Q: Which surface of the target does this minibinder cover? The target is the pilus assembly protein PilZ from a Gammaproteobacteria bacterium, with this sequence: MAISVKPGILPYHISDRATLYRSYMPYLKYGGLFVEIDKPYQLGDEIFLLLTLIDEPEKIPIAGEIVWVTPVNAQNNHKAGIGIHFTDNNEFMVTLREKIARYIQEIDASSLTQTM

The 70-residue binder starts as: MSERERRVARRVLEFLRRRGYDVESIEFVELDPISDEDPNAYYVAVWYRGRLIPVRYRGDDDIEILFILR

Structure prediction before any mutation:
């Protein structure tokens, strides 16, 4: 096995506002995202997330740190994923959070019916 | 890796060398296009001494380290 297993670029695609709303963690300092992925990441790993967001023309580069890992768990019917804490608060990240907030404002009513 | 990607990787490694990085300590390099609309622009992840150095390449005169790593 000559394949490197160290994390490099993590590409992730969020194609709609409902998914963005479910994934976004505004309660973390500078924000965060839950990413549904089944890879062997560990708590504290630094990650370079390249986010393809809805209709944005360029992939968004995000510095993050893994703050939790959810393995596949059929007992709780949860999908595997990782919680990524955004670790930088530069002007790009401020702009990103403003964009996310705008996308989310337009779905508030629909998100309330998701639990039915 | 494509010929273009190899060229971009070489330019990024030379950029890092000029900034005092020991290129022999680089473990691997991974590239991903920034968008479908500019075939010459890449994000480049450089694994250096156990840490990730994320770089944006838009041309030989437009290379930038994206995040401060310690």
């Amino acid at each position: 096995m000559a394949i490197s297993v160290k994390p490099g670029i993590l590409p992730y695609h969020i194609s709609d506002r409902a998914t963005l709303y479910r994934s976004y963690m505004p309660y973390l300092k500078y924000g965060g995202l839950f990413v549904e992925i089944d890879k062997p990441y560990q708590l504290g790993d630094e990650i370079f997330l390249l986010l393809t967001l809805i209709d944005e023309p360029e992939k968004i580069p995000i510095a993050g740190e893994i703050v939790w890992v959810t393995p596949v768990n059929a007992q709780n019917n949860h999908k595997a994923g990782i919680g990524i804490h955004f670790t930088d608060n530069n002007e790009f990240m401020v702009t990103l959070r403003e964009k996310i907030a705008r996308y989310i404002q337009e779905i508030d009513a629909s998100s309330l019916t998701q639990t039915m | 890796m494509s010929e273009r990607e190899r060229r971009v990787a070489r330019r990024v490694l030379e950029f890092l060398r000029r900034r005092g990085y020991d290129v022999e300590s680089i473990e691997f390099v991974e590239l991903d296009p920034i968008s479908d609309e500019d075939p010459n622009a890449y994000y480049v992840a450089v694994w250096y001494r156990g840490r990730l150095i994320p770089v944006r390449y838009r041309g030989d005169d437009d290379i930038e380290i994206l995040f401060i790593l310690r």

A: It covers a largely hydrophobic patch of strands, made up of the target's I9, F48, L50 and P61 to A63, with K6, E58 and K59 on neighbouring loops. All structures and binding effects here are computed, and would take experiments to confirm.

Q: Take the starting design as the baseline. The binder's E37 sits in a loop with no lasting hold on the target. What's the binding outcome of E37→R?

A: No meaningful shift is predicted. Arginine only grazes the target's P57, and a new salt bridge between binder E27 and target K6 brings no evident benefit. The baseline stays.

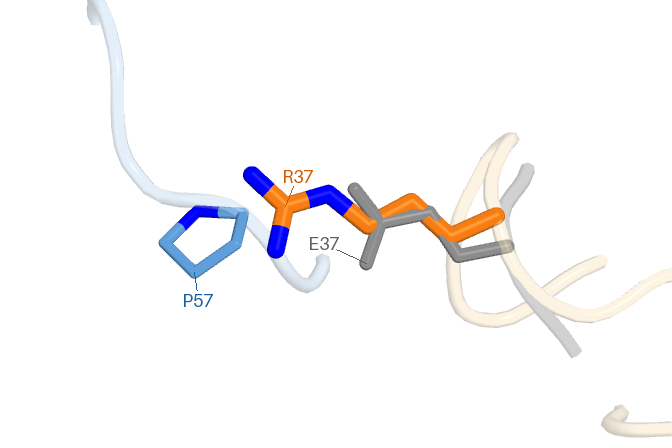
E37→R near the target's P57, with the old side chain gray, the new one orange and target residues blue. Throughout, dashed lines are the polar contacts of just the one model drawn; a bond that most other predictions lack is treated as absent in the text.

Q: The binder's loop residue E27 has no stable contact, L31 in strand 1 brushes the target's I9, and R58 in strand 3 forms a salt bridge with the target's E58. What is the net effect of E27→F, L31→E and R58→K together?

A: A large predicted loss. The variant cannot be placed reliably on the target, so there are no new contacts to read, and no single mutation can be blamed.

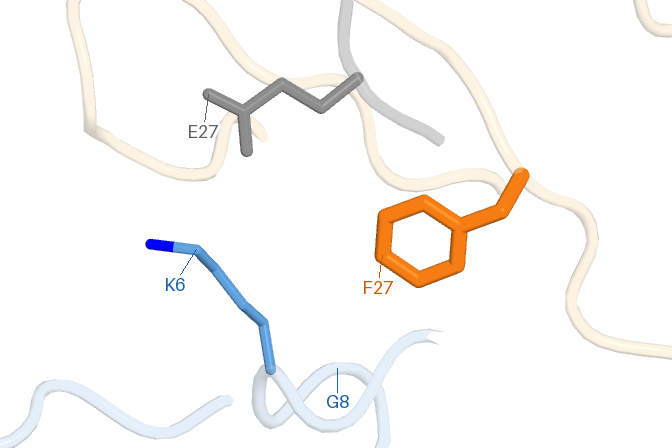
E27→F near the target's K6 and G8, with the variant superimposed on the baseline's pose.

Q: A45, in the binder's strand 2, rests against the target's I9. With A45→L, would the complex be more or less stable?

A: Less stable, by prediction. Leucine reaches both I9 and F48 on the target, but the binder's Y43 loses F48. The larger side chain probably crowds its neighbour.

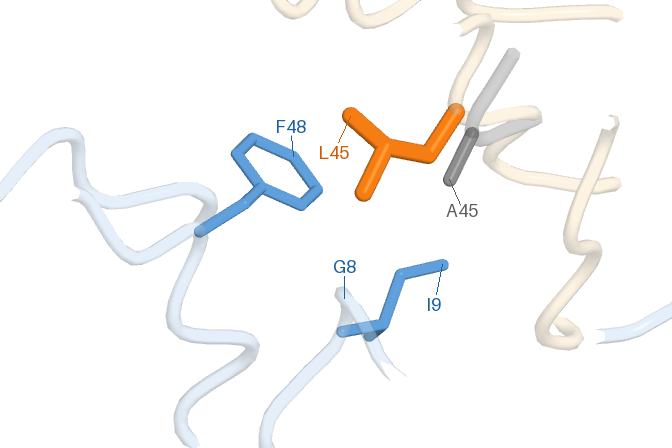
A45→L beside the target's G8, I9 and F48.

Q: The binder's I34 lies against target E58 and shares a backbone hydrogen bond with K59. Its L52 touches target G8 and F48, and its F67 covers F48 and P61 to A63. How do I34→V, L52→I and F67→M affect recognition?

A: Predicted recognition suffers. Valine keeps the old contacts, isoleucine trades the target's G8 for I47, and methionine retains only A63. The binder's F28 also leaves target K6. Reduced coverage at position 67 is a plausible cause, though the mutations are not separated.

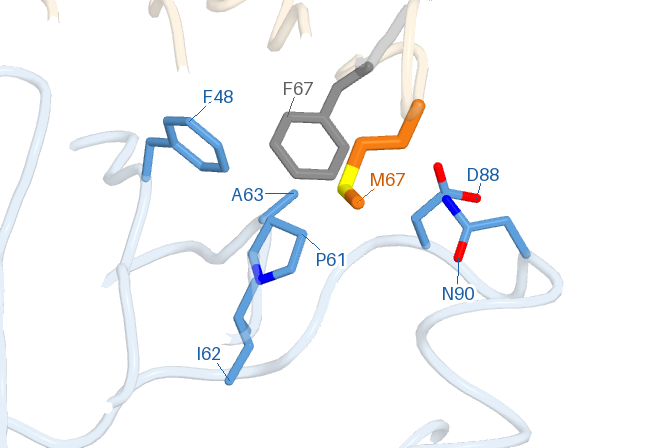
F67→M among the target's F48, P61, I62 and A63.

Q: Is it true that I34→A alone, at that loop position beside target E58 and K59, would leave binding unaffected?

A: No, binding is expected to drop. The backbone bond to K59 survives, but the side chain no longer meets E58. The binder's S35 and D36 gain hydrogen bonds to target E58 and P57, which apparently cannot replace isoleucine's packing.

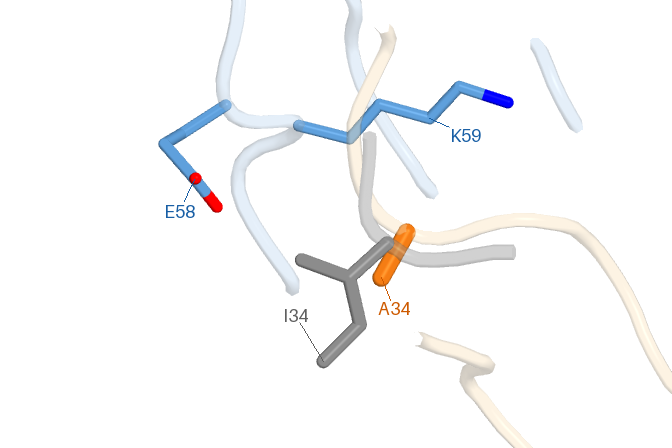
I34→A beside the target's E58 and K59.

Q: E30, in the binder's strand 1, leans on the target's I9 and hydrogen-bonds to its backbone. Tell me whether E30→N affects binding.

A: It seems to: predicted binding weakens. Asparagine keeps both interactions, while elsewhere binder Y43 loses target F48 and binder E27 pairs with target K6. The contacts offer no clear explanation.

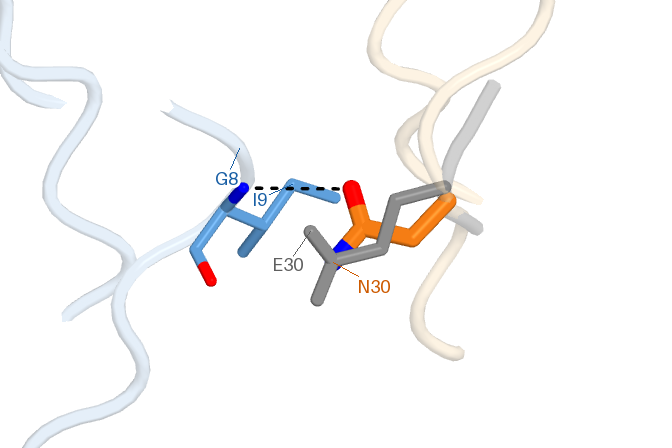
E30→N next to the target's G8 and I9.

Q: P54, in the binder's strand 3, sits against the target's F48. What's the outcome of P54→W?

A: No meaningful shift in computed binding. Tryptophan spreads over the target's I9, F48 and P61, but the binder's D32 and P33 lose their polar links to target K59. Gains and losses may cancel, and the starting design remains the baseline.

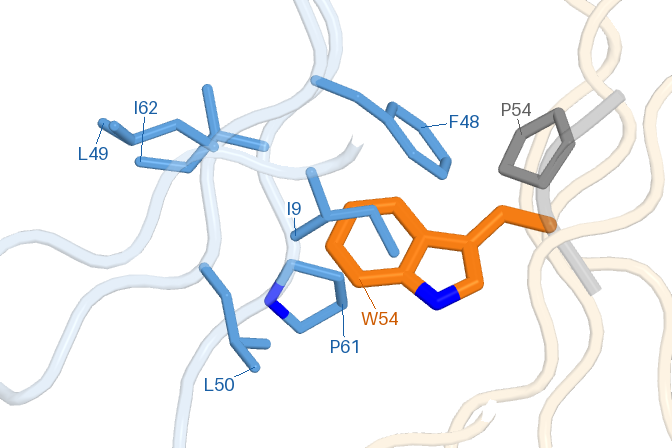
P54→W among the target's I9, F48, L50 and P61.

Q: The binder's loop residue L66 contacts the target's P61. What is the net effect of L66→W?

A: A large loss in predicted binding, with no dependable bound arrangement. The bulky ring may not fit where leucine does.

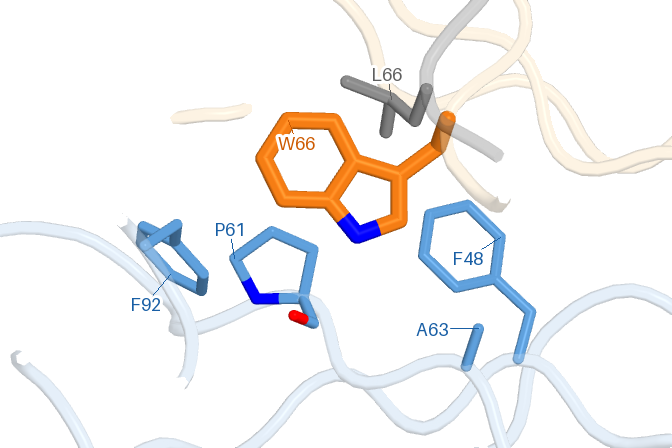
L66→W near the target's F48, P61, A63 and F92.

Q: Next door, the binder's F67 covers target F48, P61, I62 and A63. Would F67→Y make the complex more or less stable?

A: Less stable in the prediction. Tyrosine holds only A63, and the binder's L52 slips off target G8. The added hydroxyl probably suits this nonpolar patch poorly and displaces the ring.

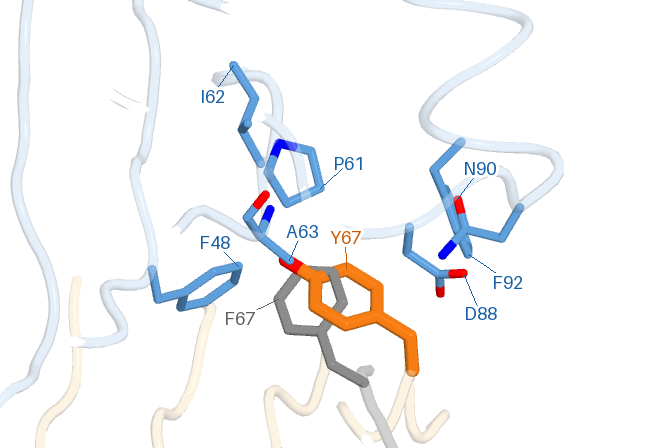
F67→Y with the target's F48, P61, I62 and A63.

Q: The binder's V8 in helix 1 and Y42 in strand 2 make no regular contact, while W47 in strand 2 lies over target K6 and P7. Could you help me understand what V8→A, Y42→F and W47→R do to recognition?

A: Predicted recognition improves, and this variant becomes the baseline. A8 and F42 stay off the target, and R47 only skims its P7 and G8. Binder F28 loses target K6, and binder L52 loses F48. These contacts don't explain the gain, and the credit belongs to the set.

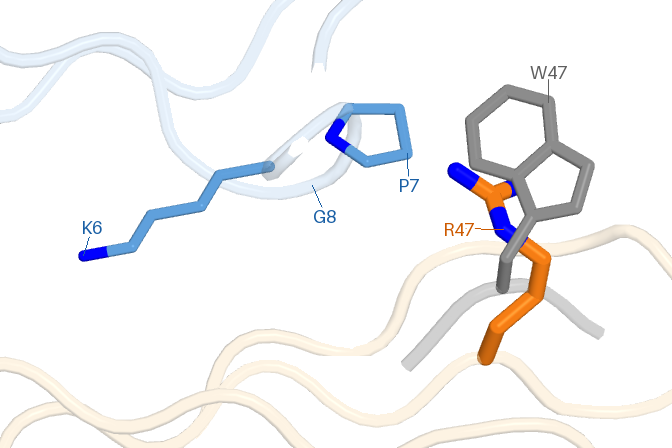
W47→R beside the target's K6, P7 and G8.

Q: E64, in the binder's strand 4, just reaches the target's F92. Is it true that E64→D would leave binding unaffected?

A: No, predicted binding drops sharply. Aspartate loses that contact and the binder shifts. Its I26 engages target A2 to S4, while its D32, Y43 and A45 let go of target L50, K59 and I9, respectively. Why one methylene matters so much is unclear.

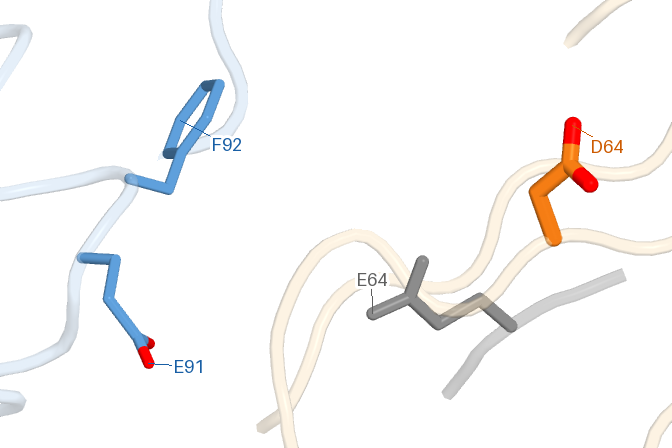
E64→D near the target's E91 and F92.

Q: The binder's I34 and S35 both touch target E58, I34 also bonds to K59's backbone, and F67 covers the patch around P61. Tell me whether I34→K, S35→K and F67→M affect binding.

A: They seem to: predicted binding weakens greatly, and no trustworthy placement emerges. Lysines near the target's K59 might be repelled, and methionine may cover the patch poorly, but neither idea is tested alone.

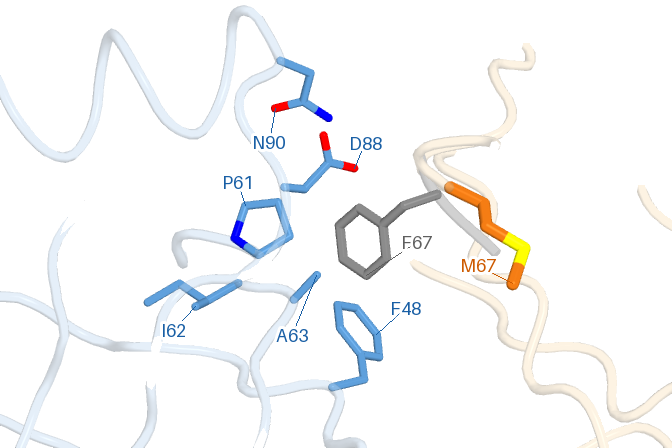
F67→M near the target's F48 and P61 to A63, with the variant superimposed on the baseline's pose.

Q: In this baseline, the binder's L66 touches target P61 and F92. What's the outcome of L66→F?

A: A large predicted reduction. Phenylalanine keeps only P61, the binder moves, and its F67 comes off target F48 and P61. Together with the tryptophan result, this suggests that an aromatic ring is too bulky here.

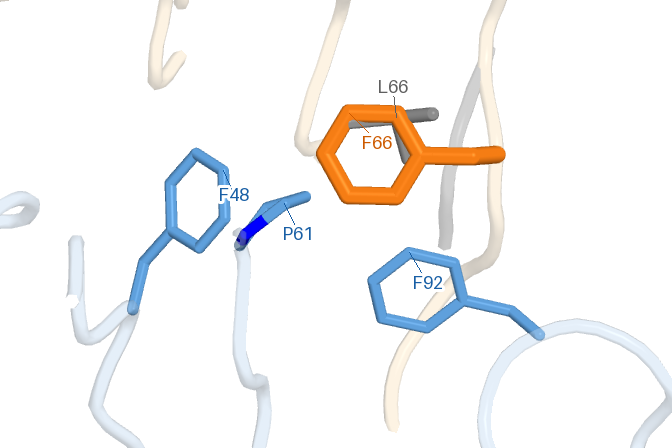
L66→F among the target's F48, P61 and F92.

Q: The binder's P54 meets target F48, E64 grazes F92, and F67 spans F48 and P61 to A63. What is the net effect of P54→G, E64→R and F67→L?

A: No net effect is predicted, so the baseline holds. Glycine hardly reaches F48, and leucine keeps F48 and A63. Arginine forms a salt bridge with target E91, and binder L69 gains target E46, which may offset the lost packing.

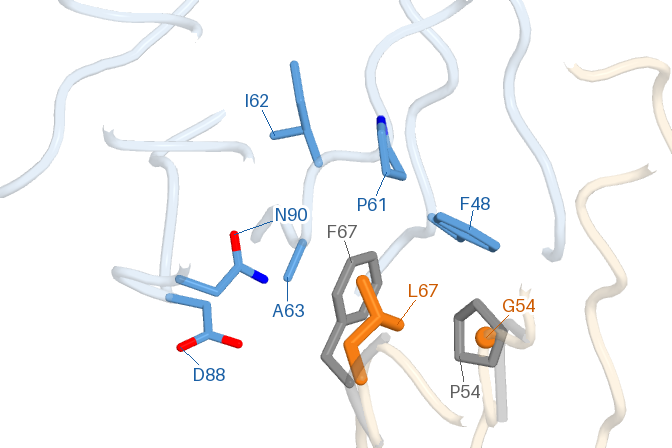
F67→L and P54→G near the target's F48, P61, I62 and A63.

Q: D32, in the binder's strand 1, touches target L50 and forms a salt bridge with K59. Would D32→F make the complex more or less stable?

A: More stable, as modelled, and the mutation joins the baseline. Phenylalanine lies across the target's I9, P11 and L50, while binder L52 picks up target I9 and F48. Covering this hydrophobic surface seems worth more than the salt bridge.

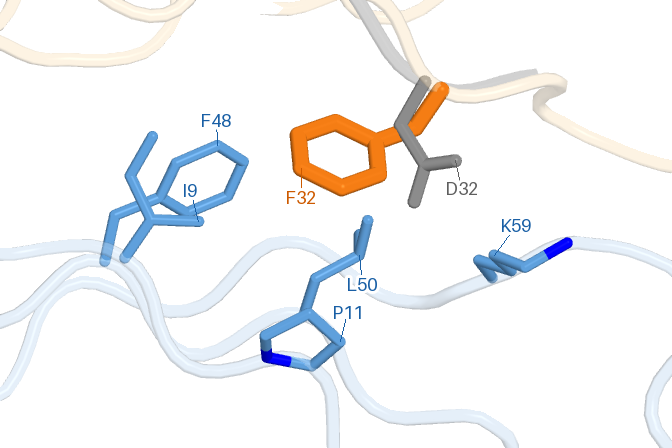
D32→F among the target's I9, P11, L50 and K59.

Q: The binder's E37 now lightly touches target P57. How does E37→R affect recognition in this setting?

A: Predicted recognition looks essentially the same. Arginine sits more firmly against P57, but this peripheral position seems indifferent to either charge. E37 stays.

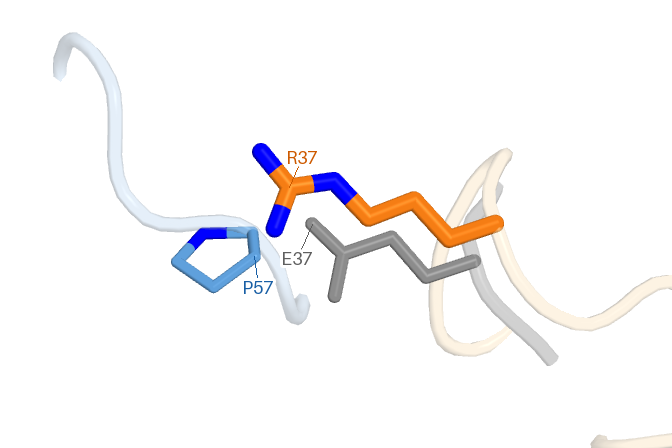
E37→R beside the target's P57.

Q: The binder's loop residue F28 no longer has a persistent contact. Is it true that F28→N would leave binding unaffected?

A: No, binding is predicted to rise, making this the baseline. Asparagine also stays clear of the target, but the binder's L52 and L69 both gain target P7. The effect is presumably indirect, perhaps because a smaller, polar residue lets the nearby surfaces settle together.

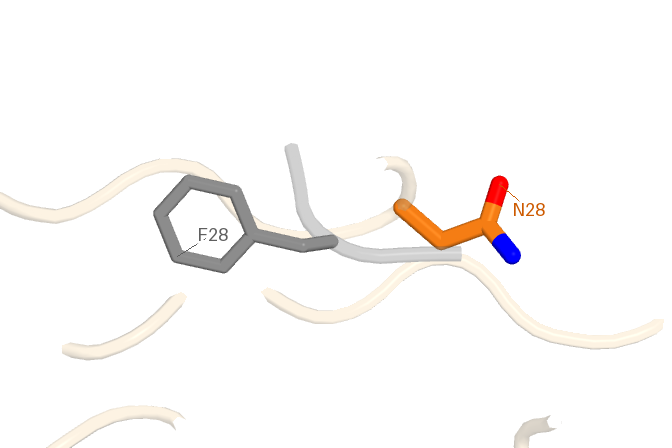
F28→N, with no target residue close enough to be drawn.

Q: L69, in the binder's tail, nestles against target P7, E46, I47 and F48. Tell me whether L69→A affects binding.

A: It seems to: computed binding weakens greatly. Alanine merely brushes E46, while binder A45 loses target F48 and binder R47 loses target V5. Leucine probably anchors this end by filling space that a methyl group cannot.

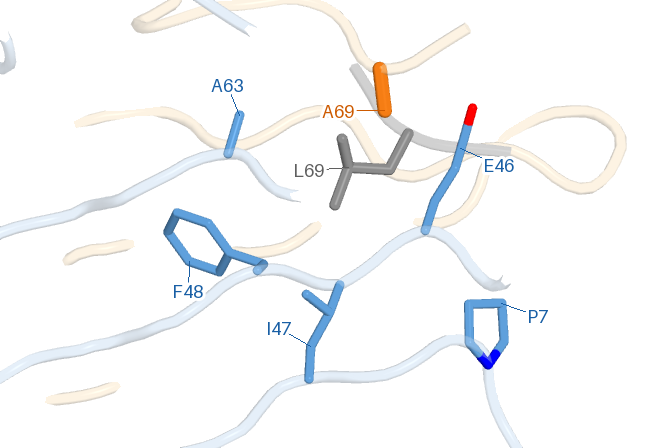
L69→A with the target's P7, E46, I47 and F48.

Q: The binder's P54 still rests on target F48. What's the outcome of P54→E?

A: A large predicted reduction. Glutamate still touches F48, but the binder's A45, R47 and L52 lose target F48, V5 and P7, respectively. Since tryptophan is tolerated here, as is glycine alongside other mutations, the likely problem is burying a charge rather than size.

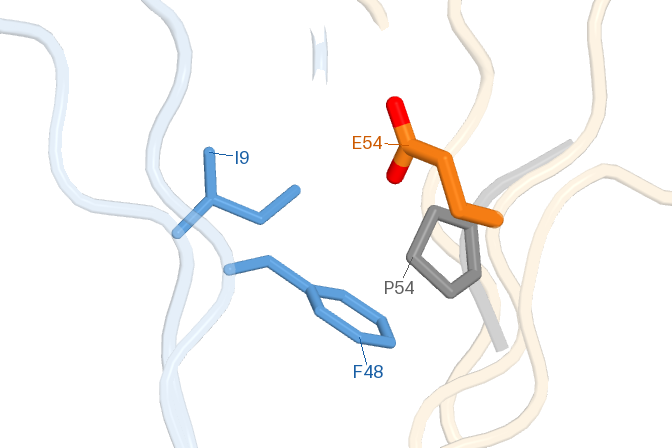
P54→E beside the target's I9 and F48.

Q: Which design comes out best overall?

A: The one carrying V8→A, F28→N, D32→F, Y42→F and W47→R. It is predicted to bind far better than the start, with a confidently modelled interface. Its sequence is: MSERERRAARRVLEFLRRRGYDVESIENVELFPISDEDPNAFYVAVRYRGRLIPVRYRGDDDIEILFILR

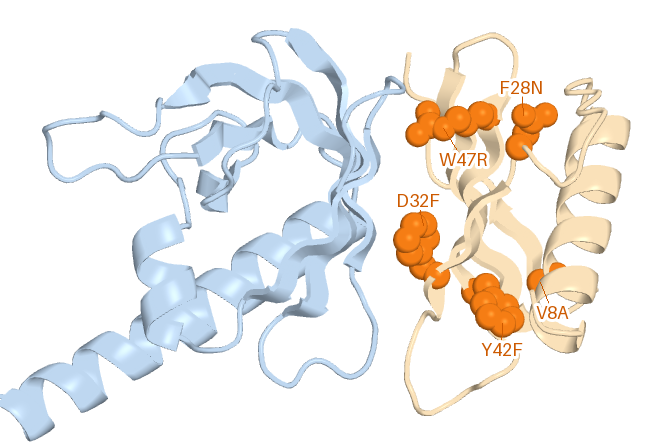
The whole final complex, with the target pale blue, the binder pale orange and side chains that differ from the start as orange spheres.

Q: What does this target want from a binder?

A: The predictions favor close-fitting hydrophobic coverage of its strands. On the binder, that means phenylalanine at 32 over target I9 and L50, phenylalanine at 67 over F48 and P61 to A63, leucine at 66 against P61, and leucine at 69 between P7 and F48. Around target F48, binder position 45 does best small and 54 uncharged. The binder's Y43 and L52 fill out this core, though neither is varied alone.

At the rim, the predictions favor keeping the binder's I34 against target E58, with the backbone of binder residues 33 and 34 bonded to target K59. They also prefer asparagine to phenylalanine at binder position 28, while R47 is supported only as part of a set.

The binder changes to avoid are aromatic rings at 66, tyrosine at 67, leucine at 45, glutamate at 54, alanine at 34 or 69, asparagine at 30 and aspartate at 64. Extra contacts alone are no guarantee of better predicted binding, since a side chain that gains them can cost its neighbours theirs.